Mutating a minibinder against a Zunongwangia Cro/C1-type HTH protein

Target sequence: MEEKAIDHIKLRTSLALNKLLLQSKLYKDLDFDDTIKFAKSYSKISTNADLRKATVSDNFNAKSNVRFSTLISIVEGMGFTLVEFAEVYNSIKKTEIDQFAKGLQKKNK

Starting binder, 69 residues: SMSLLEQVAAILADENLTLDEKVERADELKERAFEEGYSYEEIFNAFIVFLVEFQKLKEEEERKEAKNQ

Co-folded model of the target and the binder:
Amino acid sequence: MEEKAIDHIKLRTSLALNKLLLQSKLYKDLDFDDTIKFAKSYSKISTNADLRKATVSDNFNAKSNVRFSTLISIVEGMGFTLVEFAEVYNSIKKTEIDQFAKGLQKKNK
Amino acid sequence: SMSLLEQVAAILADENLTLDEKVERADELKERAFEEGYSYEEIFNAFIVFLVEFQKLKEEEERKEAKNQ
């Protein structure tokens, strides 16, 4: 079976965003100031990033081609730097991507 | 021809581009790389380098503006 590079990058990007969202929720639970630092919902992210909620959701569910402008807005809208995103993005293993993709298929059926 | 990494570096280094223009050029480069059949590894590496270096540029611009305040 053959998988296109664009699909692989969409999946890895989406998984990295989901890992950051989980981290955002943990930071709030640790009593960080959450007025401007971290967002833990698509709705809050979309407001902070000045994006439509559907655009945010599509990136978290690997439905959109990755645009740097959109990605940067989402990452910063959650309260993270691009370096923090890049660290997570680089740490992801192929097996994690495969598991994530299987989960998305079940959700979308 | 230039590698994807060399093209990313050229975008980042171009003093005639605003930060927003660098992002637009990086998106154009990424789309072309997909269309021209660059490997997953080449595109992934270029993606990482752009994000990390762009963050540094944003911080440098913020520092320069804070100094002028």

The target is a Cro/C1-type helix-turn-helix DNA-binding domain-containing protein from Zunongwangia, or possibly one domain of it. The site is mostly helical. Target I9, F68, L71, I72, L82, F85 and Y89 form a largely hydrophobic surface, accompanied by polar H8, R12, R67 and E76, and the binder meets it with helices 2 and 3.

All structures here are computed, as is every verdict on whether a mutation helps, harms or maintains binding; nothing is measured. Each variant changes the binder and is compared with the template, the best design so far.

1. F34Y/Y40K comes out behind in the prediction. In helix 2, binder F34 packs against target A5, I6 and I9, whereas Y34 only grazes I9. In helix 3, K40 keeps the contact with I9 but loses the hydrogen bonds of Y40 to target H8 and R12. A positive charge near R12 may be unfavorable, but the two effects cannot be separated here. The starting design remains the template.

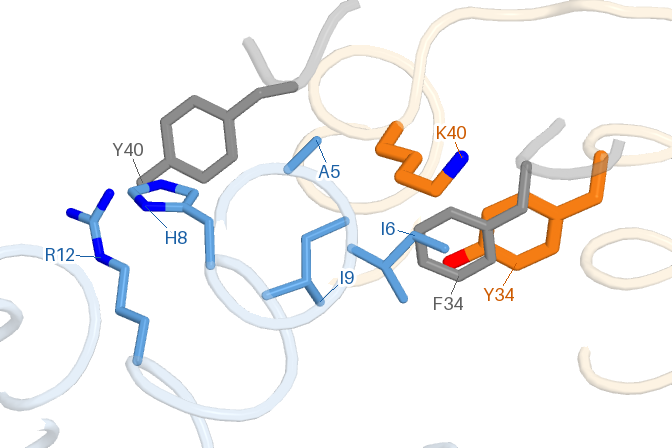
F34Y/Y40K near target A5, I6, H8, I9 and R12, with old side chains in gray, new ones in orange and target residues in blue. Throughout, dashed lines are the polar contacts of just the one model drawn; the text goes by what most predictions agree on, which may be fewer bonds.

2. E24D is predicted to be neutral and is not kept. Binder E24, in helix 2, forms a salt bridge with target R67, while the shorter aspartate makes no lasting contact. That bridge appears to contribute little, as is common for ion pairs open to solvent.

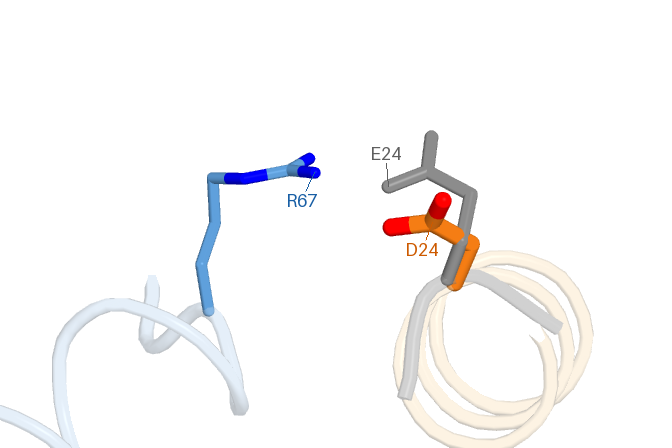
E24D beside target R67.

3. A26R/Y40F underperforms in silico by a wide margin and is dropped. The variant cannot be placed reliably on the target, so its contacts are unknown. In the template, binder A26 in helix 2 lies against target F68, where a long, charged arginine may not fit. Phenylalanine at 40 also lacks the hydroxyl available for bonding to target H8 and R12. Either mutation could be responsible.

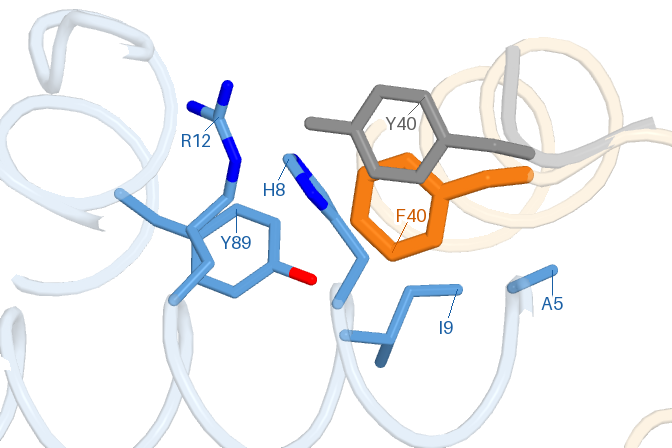
Y40F near target H8, I9 and R12, with the variant laid onto the template's pose.

4. F54V leaves the prediction about level. The helix 3 phenylalanine rests on target I72, and valine touches target L82 instead. One hydrophobic contact seems to substitute for another, so a ring may be unnecessary here. The template keeps F54.

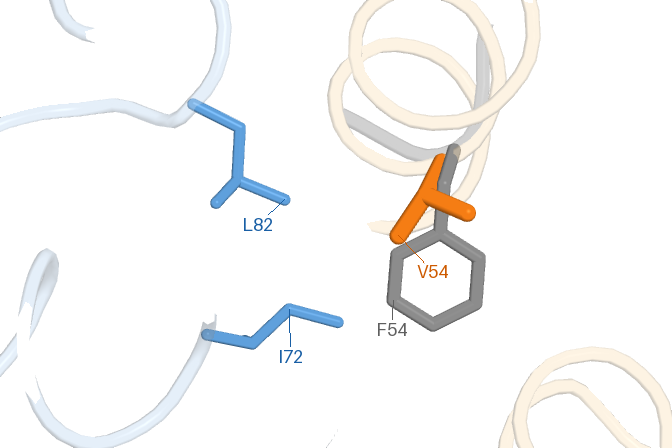
F54V with target I72 and L82.

5. With I48V, predicted binding is essentially unchanged, and so is the template. Binder I48 in helix 3 touches target A86 and Y89; valine, a carbon smaller, retains only Y89. The contact with A86 looks dispensable.

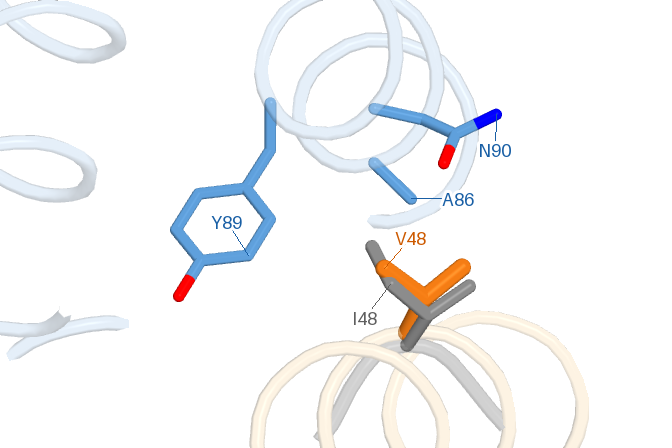
I48V with target A86, Y89 and N90.

6. F50W is predicted to be deleterious and is set aside. Either ring at this helix 3 position packs against target F68, but with tryptophan, neighboring binder L51 loses target F68 and L71 and picks up A86. The larger indole may push L51 out of its hydrophobic seat.

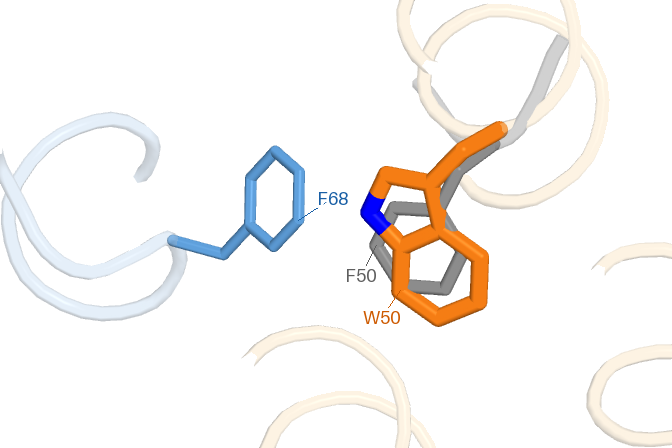
F50W beside target F68.

7. K30F outperforms the template in silico. Binder K30, in helix 2, touches target F68 and hydrogen-bonds to the backbone of target V66. Phenylalanine gives up that bond and keeps the F68 contact, plausibly because an aromatic ring covers a nonpolar surface better than a flexible, charged chain. Nearby, binder F47 gains target Y89 while binder I48 loses A86. The K30F variant becomes the template.

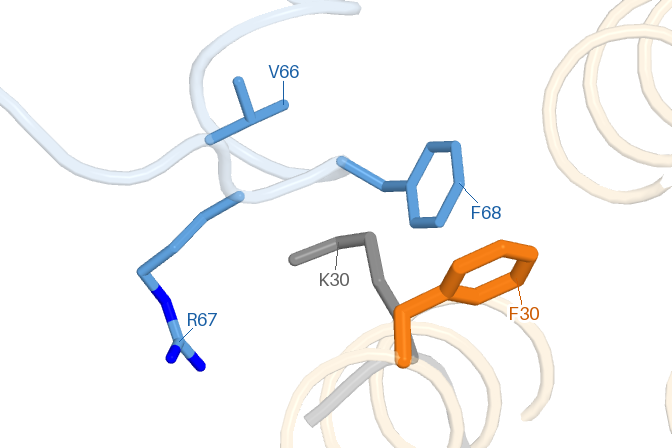
K30F with target V66, R67 and F68.

8. F50Y comes out behind in the prediction, so F50 stays. Tyrosine still lies against target F68. Binder D27 even gains a hydrogen bond to target S69, and binder I48 and L51 reach target A86, so the contacts do not explain the loss. Taken with F50W, the result suggests that this position has little tolerance for a larger or more polar ring.

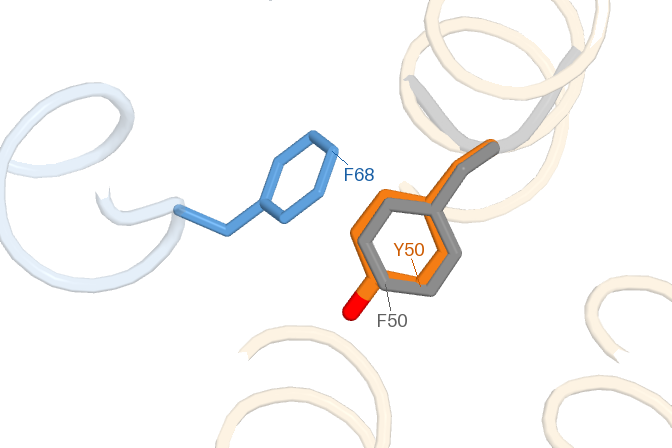
F50Y beside target F68.

9. Q55I is predicted to be strongly deleterious and is discarded. Binder Q55, in helix 3, nestles against target L82 and V83 and hydrogen-bonds to the L82 backbone. Isoleucine has no side-chain group to make that bond, and the variant yields no dependable model of the complex. The glutamine may help fix the position of the helix.

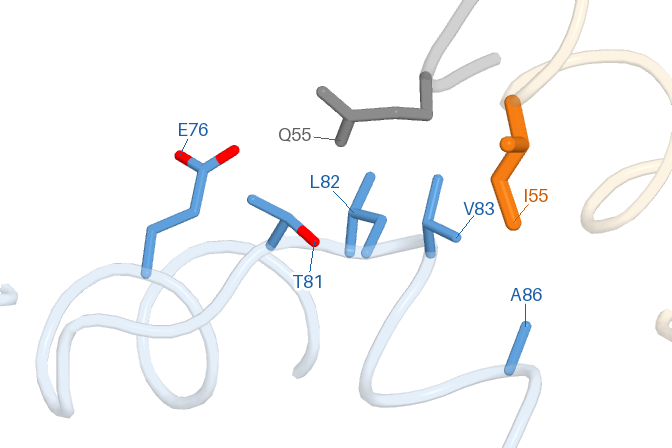
Q55I near target T81, L82 and V83.

10. Y40E neither gains nor loses appreciably in silico. Binder Y40 packs against target H8 and I9 and hydrogen-bonds to R12. Glutamate instead lies against target A5 and H8 and hydrogen-bonds to H8. The exchange appears even, suggesting that a suitable polar group can stand in for the tyrosine. The template retains Y40.

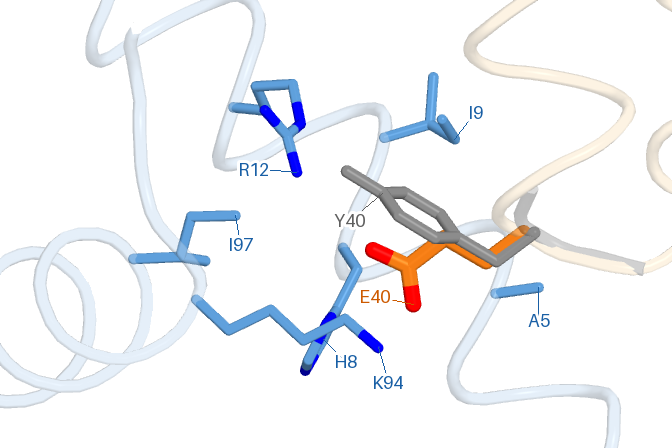
Y40E near target A5, H8, I9 and R12.

11. Q55L falls far behind in the prediction and is not kept. As with isoleucine, no trustworthy binding pose emerges. Leucine is close to glutamine in size and lacks the β-branch of isoleucine, so branching alone is an unlikely explanation. Both remove the amide that bonds to the target L82 backbone, which points to that bond as the likely requirement.

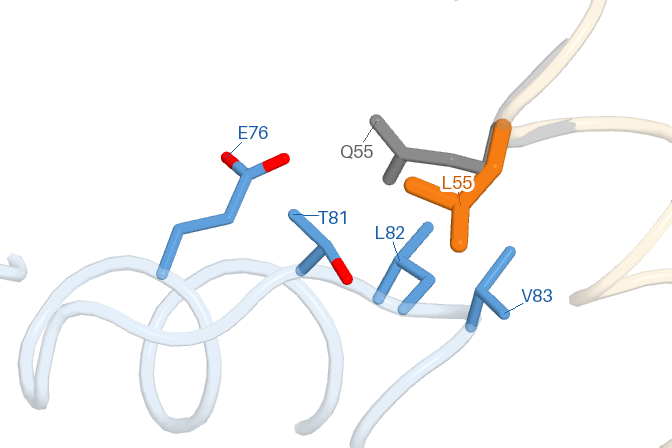
Q55L near target T81, L82 and V83, with the variant laid onto the template's pose.

12. F47I is predicted to be beneficial. Binder F47 sits in the middle of the helix 3 contact face, touching target I9, V66, F68, L71 and Y89. Isoleucine keeps I9, F68 and Y89 and releases V66 and L71. The contacts alone do not account for the gain, though a smaller hydrophobe may relieve crowding. The template now carries K30F/F47I.

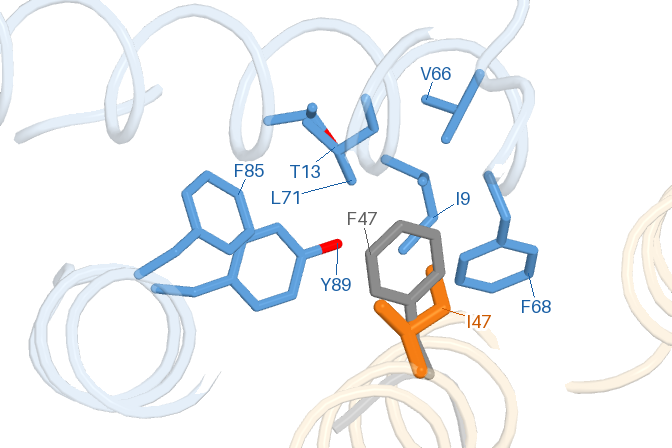
F47I among target I9, V66, F68, L71 and Y89.

13. Y40E/F44N comes out ahead in the prediction. E40 again trades target I9 and R12 for A5 and a hydrogen bond to H8. One helical turn along, binder F44 packs against target R12, Y89 and N90; asparagine keeps R12 and Y89 and adds a hydrogen bond to Y89. Binder I47 loses target I9. Polar side chains may suit this polar part of the site. Y40E alone was neutral on an earlier template, but F44N is not tested alone, so the credit belongs to the pair. Both join the template.

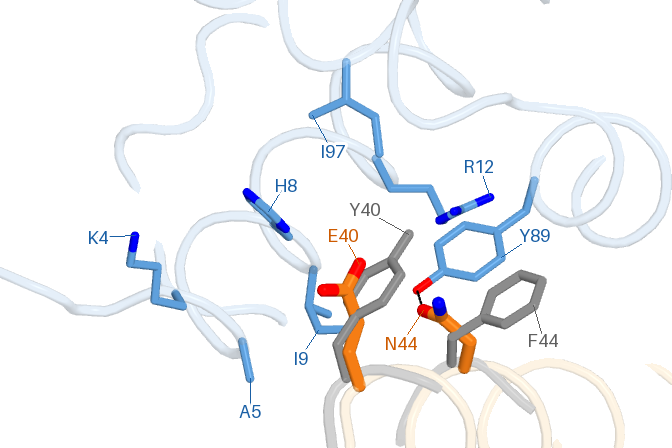
Y40E/F44N near target A5, H8, I9, R12 and Y89.

14. F34Y, this time alone, is predicted to be neutral and is not adopted. Binder F34 now touches target I6 and I9, and tyrosine keeps only I6. The tolerance of the hydroxyl hints that Y40K drove the loss in variant 1, although the template has changed since then.

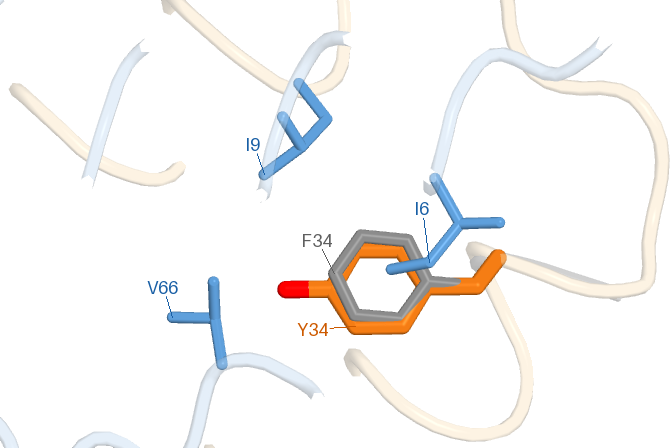
F34Y with target I6, I9 and V66.

15. V52D performs on a par with the template in silico, and V52 is retained. This helix 3 valine lies against target V83, while aspartate only brushes V83 and A86. Binder Q55 gains a contact with target T81. Since a charge is accepted, position 52 is probably peripheral and partly exposed.

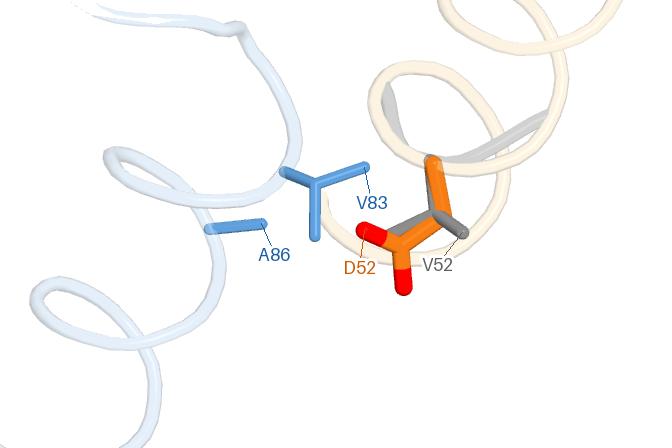
V52D with target V83 and A86.

16. For F34W/F54W the prediction shows little difference, and the template stands. Binder W34 touches target I6 and I9 just as phenylalanine does, and W54 keeps target I72 while adding L82. Both positions seem to have room for a larger ring, with no net benefit from the pair.

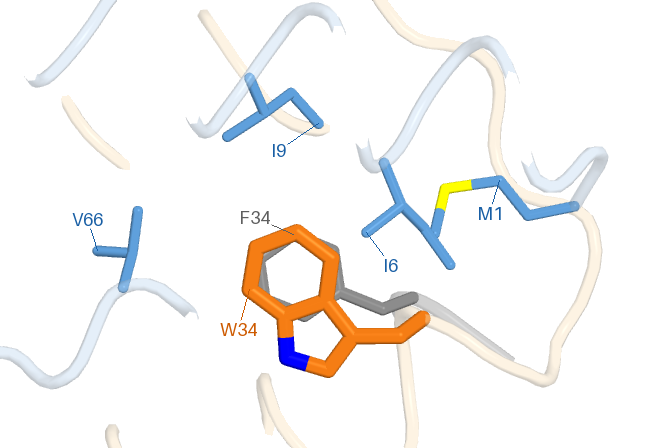
F34W near target I6, I9 and V66.

The best design is variant 13, which carries K30F/Y40E/F44N/F47I. It comes out far ahead of the starting binder in the prediction, and its interface is modelled with confidence.

Final binder: SMSLLEQVAAILADENLTLDEKVERADELFERAFEEGYSEEEINNAIIVFLVEFQKLKEEEERKEAKNQ

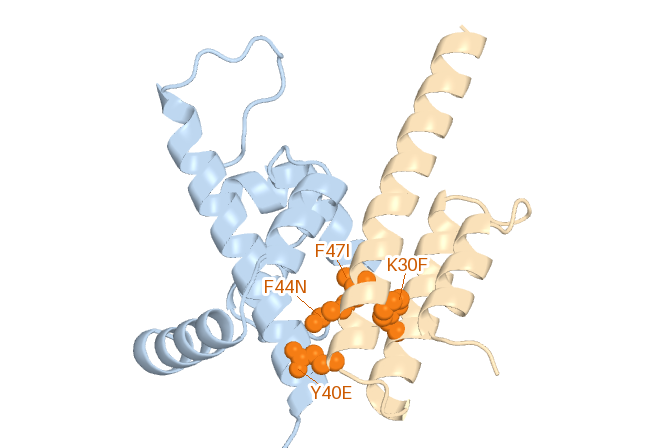
The whole final complex, with the target in pale blue, the binder in pale orange and the side chains that differ from the start as orange spheres.

For this target, the predictions favor a close-fitting hydrophobic cluster around target F68, formed by binder V23, A26, F30, I47, F50 and L51. Position 30 does better with phenylalanine than lysine, position 47 with isoleucine than phenylalanine, and position 50 with phenylalanine than tyrosine or tryptophan.

They also favor well-placed polar groups around that cluster: glutamine at binder 55 for the target L82 backbone, and the E40/N44 pair for target H8 and Y89. Binder D27 engages target R67 and S69, and binder K58 pairs with target E76, though neither is tested by mutation. Binder positions 24, 34, 48, 52 and 54 accept some substitutions with little predicted effect.

The changes the predictions most disfavor are isoleucine or leucine at 55 and the A26R/Y40F combination, followed by enlarged rings at 50 and F34Y/Y40K. Added contacts are no guarantee of a predicted gain; fit and matching polarity appear to matter more.